The target was a phage tail protein with the sequence: MQHAVITELETSLAFDAEIDNPPSVKENFTTVFIDGNEVKRPDAVQHNGLINIVPQNPSSKIKSFIQNWASSRKKIRIMLDNGSTMYLLEGCYIRKMATENFSITIYYNSFKEA

The starting binder was a nanobody with the sequence: QVQLQESGGGLVQPGGSLRLSCAASGSDFIIISMGWYRQAPGKQREQVATIRISGIIKYADSVKGRFTISRDNAKNTVYLQMNSLKPEDTAVYYCNAGVFNGGEWKPTSWGQGTQVTVSS

Predicted starting complex, target first:
């Protein structure tokens, strides 16, 4: 887990969190045979993914934001800032939420480094 | 589009203080970072202080402990409080921002800046 600040872009609401992985591009491969040799060929590049977010000492405002986001099923845009790189995550929605600590697993449809 | 307006420069004696302001205006934009830069005659423009939408702040080593950047989200305004000013701080100070608009991230254009002169 690494530290990041999560910001909801529409409202600028921000909170400290621990995250498992920053967004990354994933290459997929298909194995084929060429002249009797096994060769990996790249397929489509994957820009979407999942990220686990554990809020750190969330305020009541942050807890309400997470609850409202989970119940609304809205896709939002968030900025993930790990101190070095800012990632803009698009098409974000909550896949699951732990009510006791407001930990969330989110899906993001795509990302860009800022 | 986004317009930035710098203000607050002037002439001060060494050890004095100034507060620079940078007001952002326009429609349909999100500011993801704002910063102060400076350029002295004959030198390259250098970063002085930046503040991200996350609240993360960075300072140039030469100004740490003397300058403070802050943000007023209600006014879309960023401030640079400059204390213990030295002749070496003499420069034109520029504000710049990273802006998200229409699904694209782009820096703003450079403005005219505001002159800061530290002289006895």
């Amino acid at each position: 887990m690494q530290h990041a600040v999560i910001t909801e872009l529409e409202t600028s609401l921000a909170f400290d969190a621990e995250i498992d992985n920053p967004p990354s591009v994933k290459e997929n491969f298909t194995t084929v045979f060429i002249d009797g040799n096994e060769v990996k060929r790249p397929d489509a590049v994957q820009h979407n993914g999942l990220i686990n977010i554990v809020p750190q000492n969330p305020s009541s405002k942050i807890k309400s934001f997470i609850q409202n986001w989970a119940s609304s099923r809205k896709k939002i845009r968030i900025m993930l800032d790990n101190g070095s790189t800012m990632y803009l995550l698009e098409g974000c929605y909550i896949r699951k939420m732990a009510t006791e600590n407001f930990s969330i697993t989110i899906y993001y449809n795509s990302f860009k480094e800022a | 589009q986004v317009q930035l307006q710098e203000s607050g420069g002037g002439l001060v004696q060494p050890g004095g203080s100034l507060r620079l302001s940078c007001a952002a205006s326009g429609s349909d934009f999100i500011i993801i970072s704002m910063g102060w830069y400076r350029q002295a005659p004959g030198k390259q423009r250098e970063q002085v202080a930046t503040i991200r939408i996350s609240g993360i702040i960075k300072y140039a080593d030469s100004v740490k402990g003397r300058f403070t950047i802050s943000r007023d989200n209600a006014k879309n305004t960023v401030y640079l409080q400059m204390n213990s000013l030295k002749p070496e701080d003499t420069a034109v100070y520029y504000c710049n921002a990273g802006v998200f608009n229409g699904g694209e991230w782009k820096p703003t254009s450079w403005g005219q800046g505001t002159q800061v002169t530290v002289s006895s």

All structures and changes in binding described here were predicted computationally, and none was observed in an experiment.

The first round introduced Arg52Gly into CDR2 of the starting nanobody (residues are numbered sequentially along each chain). Arg52 had formed a salt bridge with target Asp81, rested against Asp81 and Met86, and hydrogen-bonded to the target backbone at Gly83 and Ser84. The prediction suggested far poorer binding than for the template, that is, the best design so far. The variant could not be placed reliably on the target, probably because glycine has no side chain to supply those interactions.

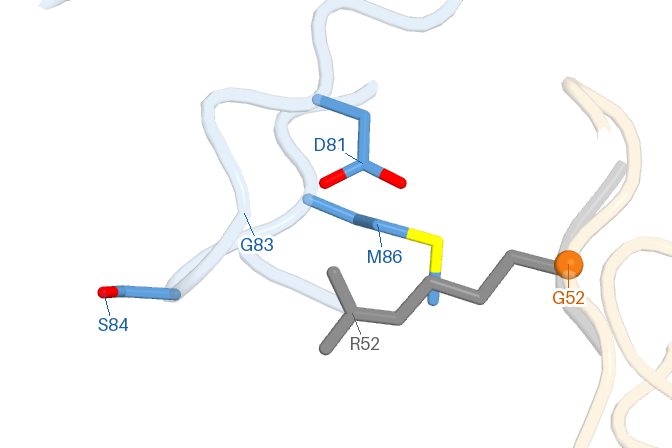
Arg52Gly laid onto the template's pose, with the old side chain in gray, the new residue in orange and target Asp81, Gly83, Ser84 and Met86 in blue. Throughout, dashed lines are the polar contacts of just the one model drawn; a bond that most other predictions lack is treated as absent in the text.

In the second round, Arg52Gln replaced the same arginine, the partner of target Asp81, with a neutral amide. This binder was predicted to be a much weaker hit than the template, and its position on the target was uncertain. Glutamine can donate hydrogen bonds, but it is shorter and uncharged, and presumably could not engage both the aspartate and the neighbouring loop.

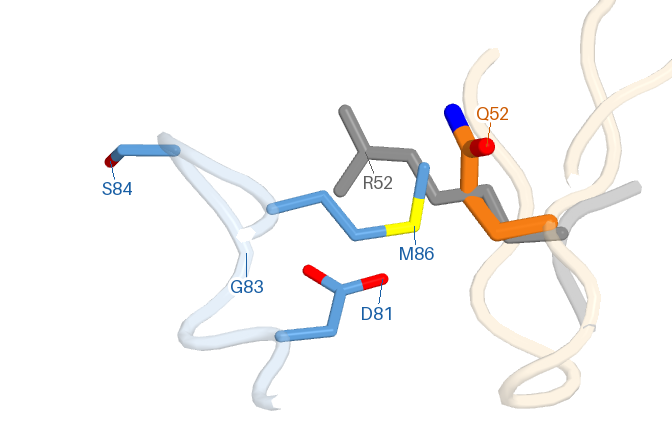
Arg52Gln, shown with target Asp81, Gly83, Ser84 and Met86.

The third round combined Ile30Pro in CDR1 with Ile56Val in CDR2. Ile30 had lain against target Leu9, and Ile56 against target Val5 and Asp81. Carrying both replacements, the modelled complex appeared less stable than that of the template. Pro30 still met Leu9, but Val56 only grazed Asp81. Elsewhere, binder Ile32 gained contact with target Ala114, while binder Phe100 parted from target Leu88. Thinner hydrophobic packing may have been responsible, although the cost could not be assigned to either replacement alone.

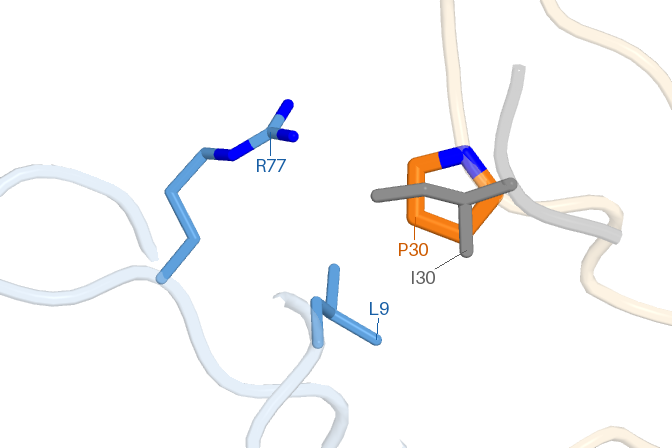
Ile30Pro, shown with target Leu9 and Arg77.

The fourth round tested Arg52His, at the residue that linked target Asp81 to the backbone of Gly83 and Ser84. Given this replacement, binding was expected to be greatly diminished. No dependable binding geometry emerged. Histidine is shorter than arginine and mostly neutral at physiological pH, which probably made it a poor partner for the aspartate.

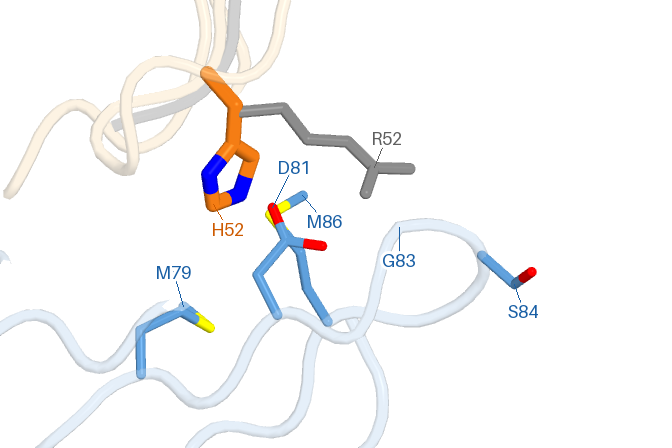
Arg52His laid onto the template's pose, with target Met79, Asp81, Gly83, Ser84 and Met86.

Ser54Thr, in the fifth round, altered a CDR2 serine that sat against target Val5 and Asp81 and hydrogen-bonded to the latter. The model indicated that the variant might well bind far less avidly, and it left the binder's orientation unresolved. Since threonine retains a hydroxyl group, the likely difficulty was fitting its extra methyl group.

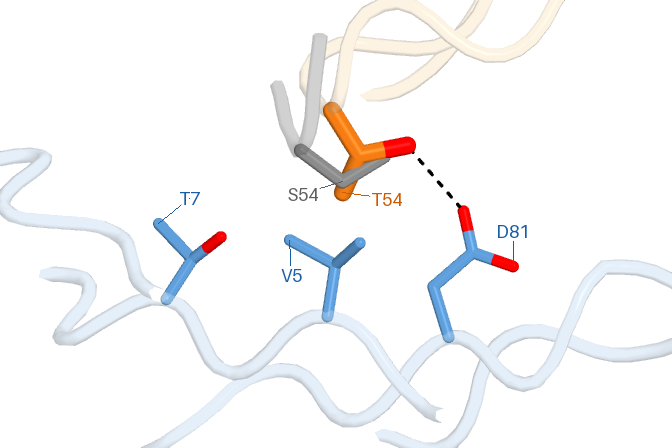
Ser54Thr, shown with target Val5, Thr7 and Asp81.

The sixth round paired Arg52Tyr, at the salt bridge to target Asp81, with Phe100Trp, at a CDR3 residue that leaned on target Leu88. Evaluation of the pair predicted much poorer binding and gave no trustworthy arrangement of the complex. Losing the arginine could have sufficed, judging from the earlier rounds, so the effect of the tryptophan remained unknown.

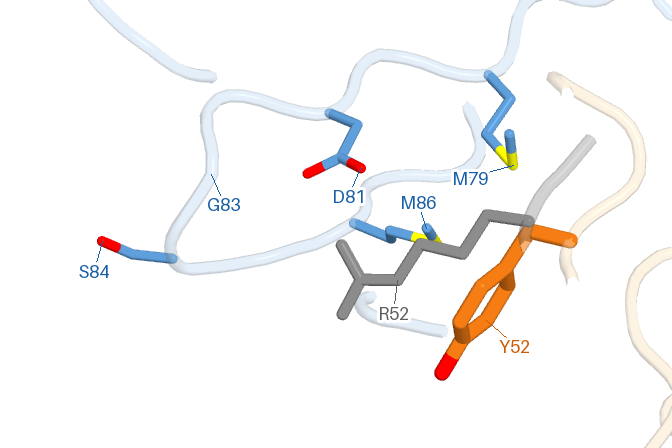
Arg52Tyr, shown with target Met79, Asp81, Gly83, Ser84 and Met86.

In the seventh round, Ser54Leu exchanged the serine that hydrogen-bonded to target Asp81 for a larger, nonpolar residue. The result was a far weaker predicted hit than the template, with no well-defined placement. Leucine offers no hydroxyl to the aspartate and may also have crowded the site.

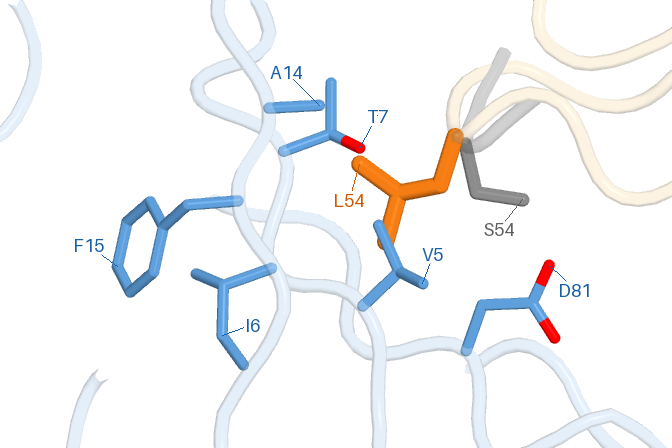
Ser54Leu laid onto the template's pose, with target residues including Val5, Thr7, Ala14 and Asp81.

The eighth round tried Ser54Ala, trimming the same serine beside target Val5 and Asp81 to a methyl group. The computed complex appeared less stable than the template's, and its geometry was again uncertain. The penalty was milder than with threonine or leucine, suggesting that the hydroxyl mattered but that added bulk was more costly than its loss alone.

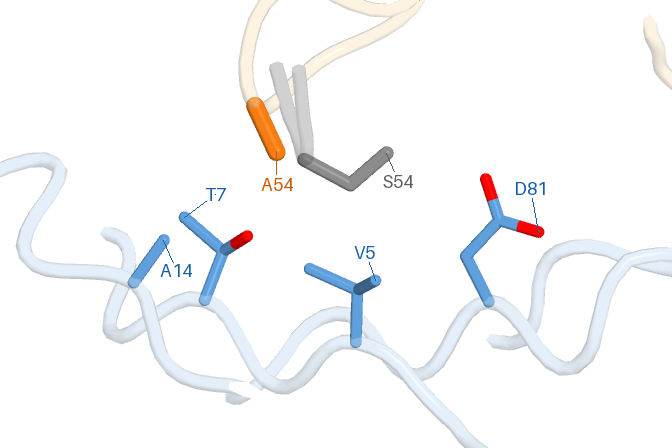
Ser54Ala, shown with target Val5, Thr7, Ala14 and Asp81.

The ninth round made the replacement Phe100Leu, where the aromatic ring had rested on target Leu88. The model anticipated improved binding, and the variant became the template. Leu100 kept the contact with Leu88. A smaller aliphatic side chain may have fitted there more comfortably, but the contacts alone did not explain the gain.

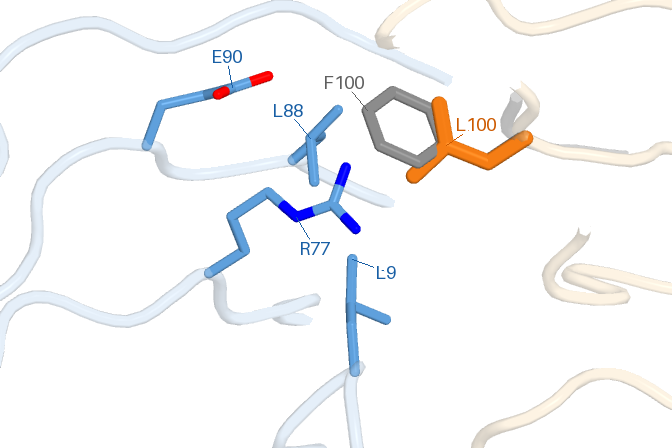
Phe100Leu, shown with target Leu9, Arg77, Leu88 and Glu90.

In the tenth round, Gly103Ser added a side chain to a CDR3 residue whose backbone hydrogen-bonded to target Lys112. With serine there, the nanobody was predicted to bind more avidly, and the replacement was carried forward. Ser103 preserved the backbone bond and added a hydrogen bond to target Glu90, while the backbone of binder Gly102 gained one to target Arg77. These polar links probably anchored the loop more firmly to the target's strands.

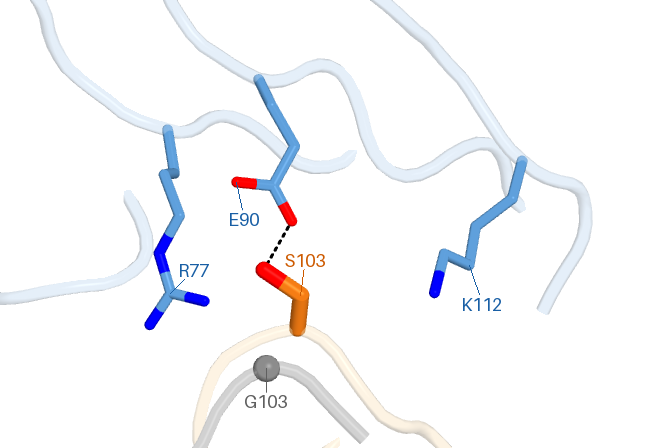
Gly103Ser, shown with target Arg77, Glu90 and Lys112.

The eleventh round combined Ser33Glu in CDR1 with Trp105Val in CDR3. Ser33 had only brushed target Met86, whereas Trp105 had lain against target Ala114. The calculation suggested better binding, and both replacements entered the template. Glu33 now packed against Met86, and Val105 had no persistent partner in this model. The longer reach of glutamate may have helped, but the two contributions were not separated.

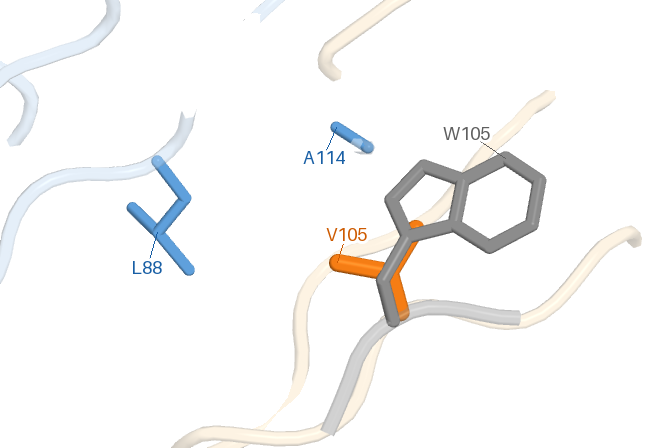
Trp105Val, shown with target Leu88 and Ala114.

The twelfth round applied Ser54Leu to the updated template, in which Ser54 still touched target Val5 and hydrogen-bonded to Asp81. The variant was computed to be a much weaker hit and could not be positioned with any certainty. The gains elsewhere apparently did not offset a bulky, nonpolar group beside the aspartate.

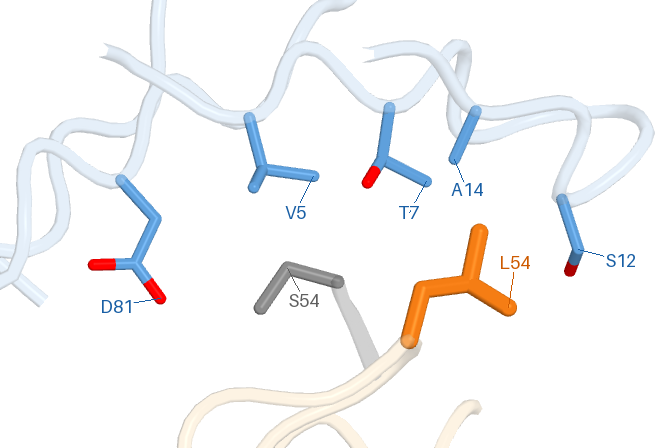
Ser54Leu, shown with target Val5, Thr7, Ser12, Ala14 and Asp81.

In the thirteenth round, Leu100Asn put a polar residue of similar size in place of the leucine that met target Leu88. With asparagine, the modelled complex appeared far less stable. Asn100 formed a hydrogen bond to target Arg77 but gave up the packing against Leu88. Both phenylalanine and leucine had provided that nonpolar contact, which seemed to be worth much more than the new bond.

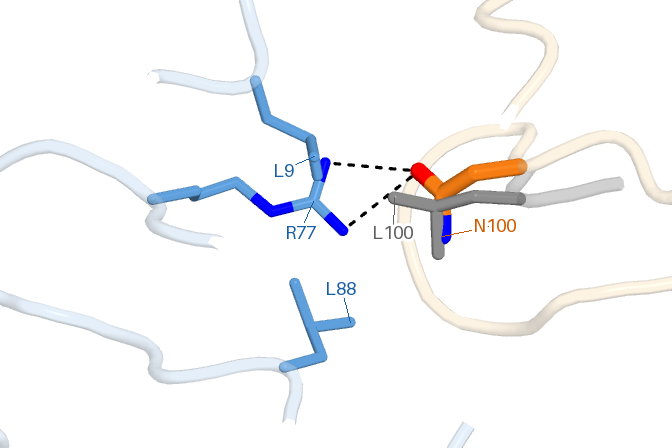
Leu100Asn, shown with target Leu9, Arg77 and Leu88.

The fourteenth round, Arg52Asp, reversed the charge of the residue paired with target Asp81. Binding was expected to be sharply diminished, and no reliable structure of the complex was obtained. A short, acidic side chain would be unlikely to reach the target loop and might repel Asp81.

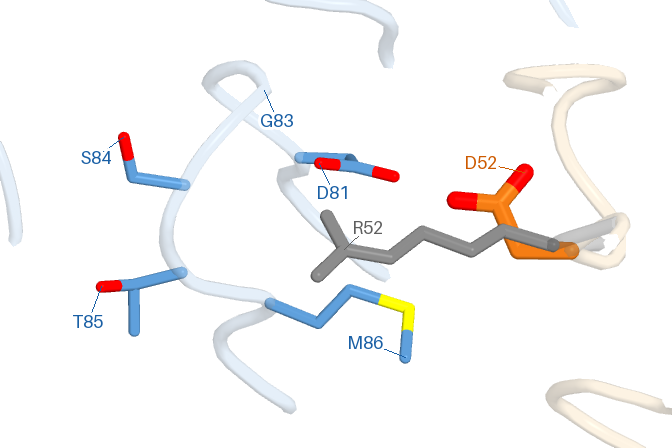
Arg52Asp laid onto the template's pose, with target Asp81, Gly83, Ser84, Thr85 and Met86.

Arg52Ser, in the fifteenth round, placed a small polar residue where arginine had contacted target Asp81, Gly83, Ser84 and Met86. By prediction, this nanobody might well bind far less avidly, and its binding mode was undetermined. Like the other substitutes at this position, serine lacked the combination of length and positive charge that the site seemed to require.

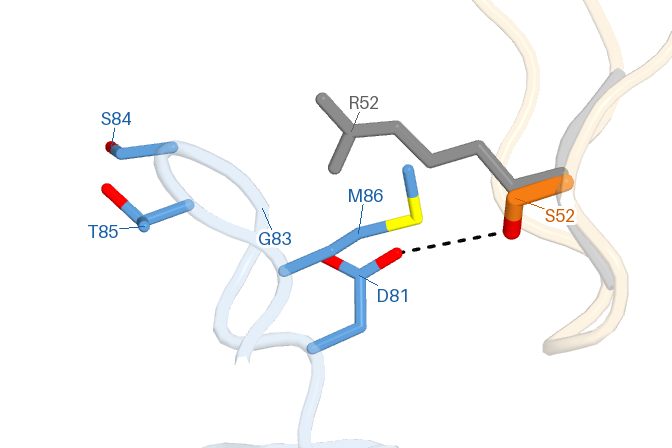
Arg52Ser, shown with target Asp81, Gly83, Ser84, Thr85 and Met86.

The sixteenth round examined Glu33Leu, at the CDR1 residue lying against target Met86. The prediction suggested essentially unchanged binding, and the template kept its glutamate. Leu33 made only glancing contact with Met86, which implied that neither the negative charge nor close packing at this position was critical.

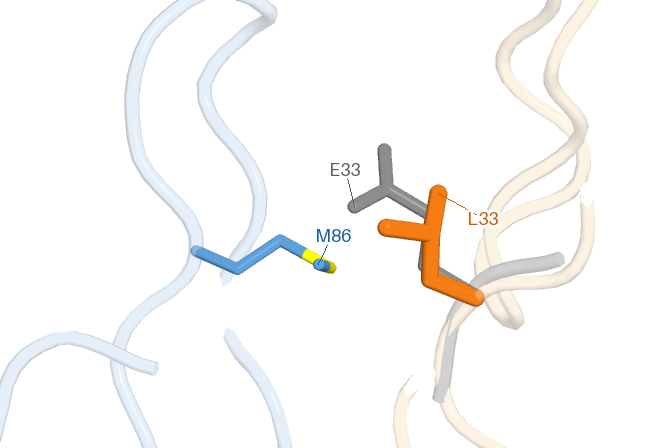
Glu33Leu, shown with target Met86.

In the seventeenth round, Ile56Thr changed the CDR2 isoleucine that covered target Val5 and Asp81. This binder was a weaker predicted hit than the template. Thr56 hydrogen-bonded to Asp81 but no longer packed against Val5. As at binder position 100, a new polar bond apparently failed to repay the loss of hydrophobic contact.

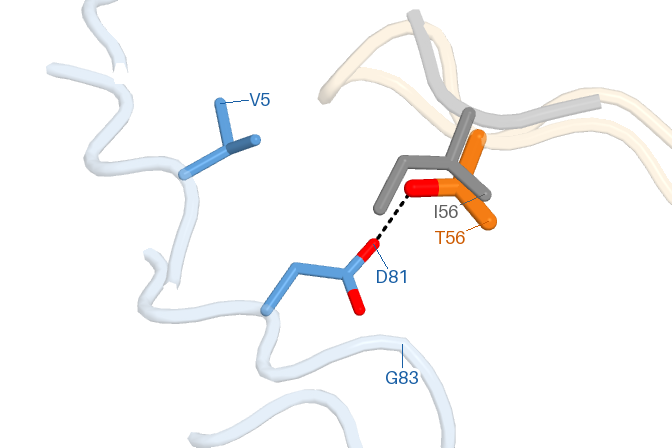
Ile56Thr, shown with target Val5, Asp81 and Gly83.

The eighteenth round introduced Gly98Lys at a CDR3 position that had made no lasting contact with the target. Carrying lysine, the computed complex appeared more stable, and this design became the template. Lys98 lay against Ala114, the last residue of the target sequence, and hydrogen-bonded to its backbone, while binder Ile32 gained contact with target Met86. The long side chain probably extended the interface across a gap that glycine had left open.

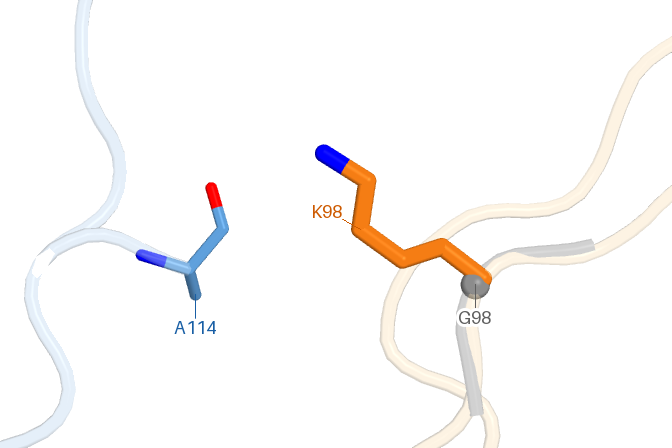
Gly98Lys, shown with target Ala114.

The nineteenth round tested Ser54Thr on this template, again at the serine adjoining target Val5 and Asp81. Given this replacement, the model predicted diminished binding, and serine was retained. Thr54 kept the serine's contacts, including the hydrogen bond to Asp81, and also reached target Met79. However, binder Ile53 lost its packing with target Thr7 and Met79, and binder Ile30 lost target Leu9. The extra methyl group seemed to gain a local contact by displacing other parts of the binder.

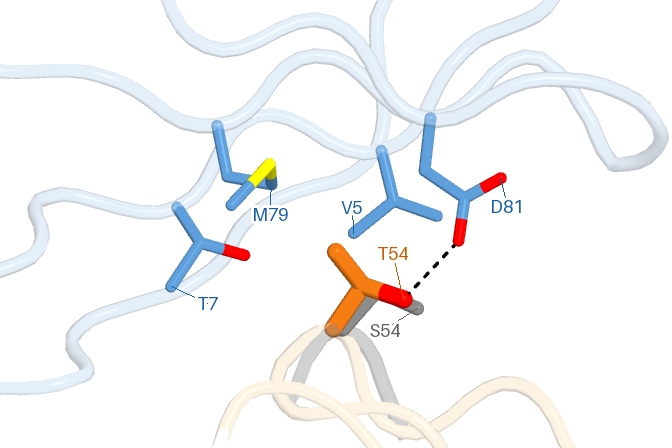
Ser54Thr, shown with target Val5, Thr7, Met79 and Asp81.

The best design overall carried Ser33Glu, Gly98Lys, Phe100Leu, Gly103Ser and Trp105Val. It was predicted to bind far better than the starting nanobody, and its interface was modelled with confidence. In that model, binder Val105 touched target Ala114, and binder Lys58 hydrogen-bonded to the backbone of target Gly83.

Its sequence was: QVQLQESGGGLVQPGGSLRLSCAASGSDFIIIEMGWYRQAPGKQREQVATIRISGIIKYADSVKGRFTISRDNAKNTVYLQMNSLKPEDTAVYYCNAKVLNGSEVKPTSWGQGTQVTVSS

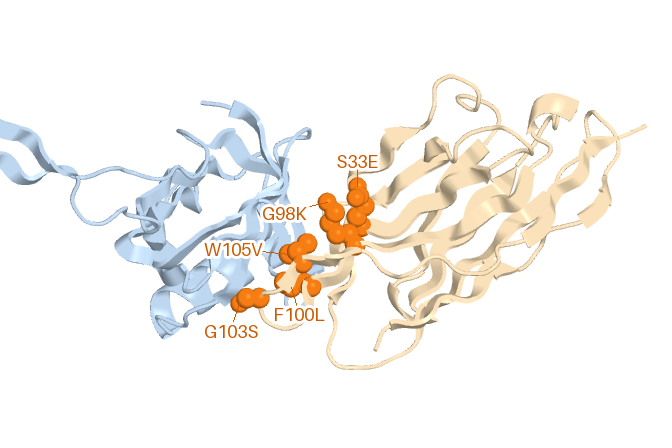
The whole final complex, with the target in pale blue, the binder in pale orange and the side chains that differ from the start as orange spheres.

Taken together, the predictions favored a binder whose CDR2 was organized around target Asp81. This meant arginine at position 52, long and charged enough to pair with the aspartate while bonding to the adjacent loop, and serine at position 54, supplying a hydroxyl with little bulk. Around this polar centre they favored hydrophobic packing, with binder Ile56 on target Val5 and leucine rather than phenylalanine at position 100 on target Leu88. Binder Ile30, Ile32 and Ile53 together covered target Thr7, Leu9, Met79 and Met86, although none was varied alone.

The predicted gains came mostly from CDR3, where glycines gave way to side chains that reached new partners: a small hydrogen-bond donor at position 103 for target Glu90 and a long lysine at position 98 for target Ala114. Binder position 33 accepted glutamate or leucine, and position 105 did not need a large aromatic ring. The changes to avoid, according to the predictions, were replacing Arg52, enlarging Ser54 or removing its hydroxyl, and trading the hydrophobic contacts at positions 56 and 100 for hydrogen bonds.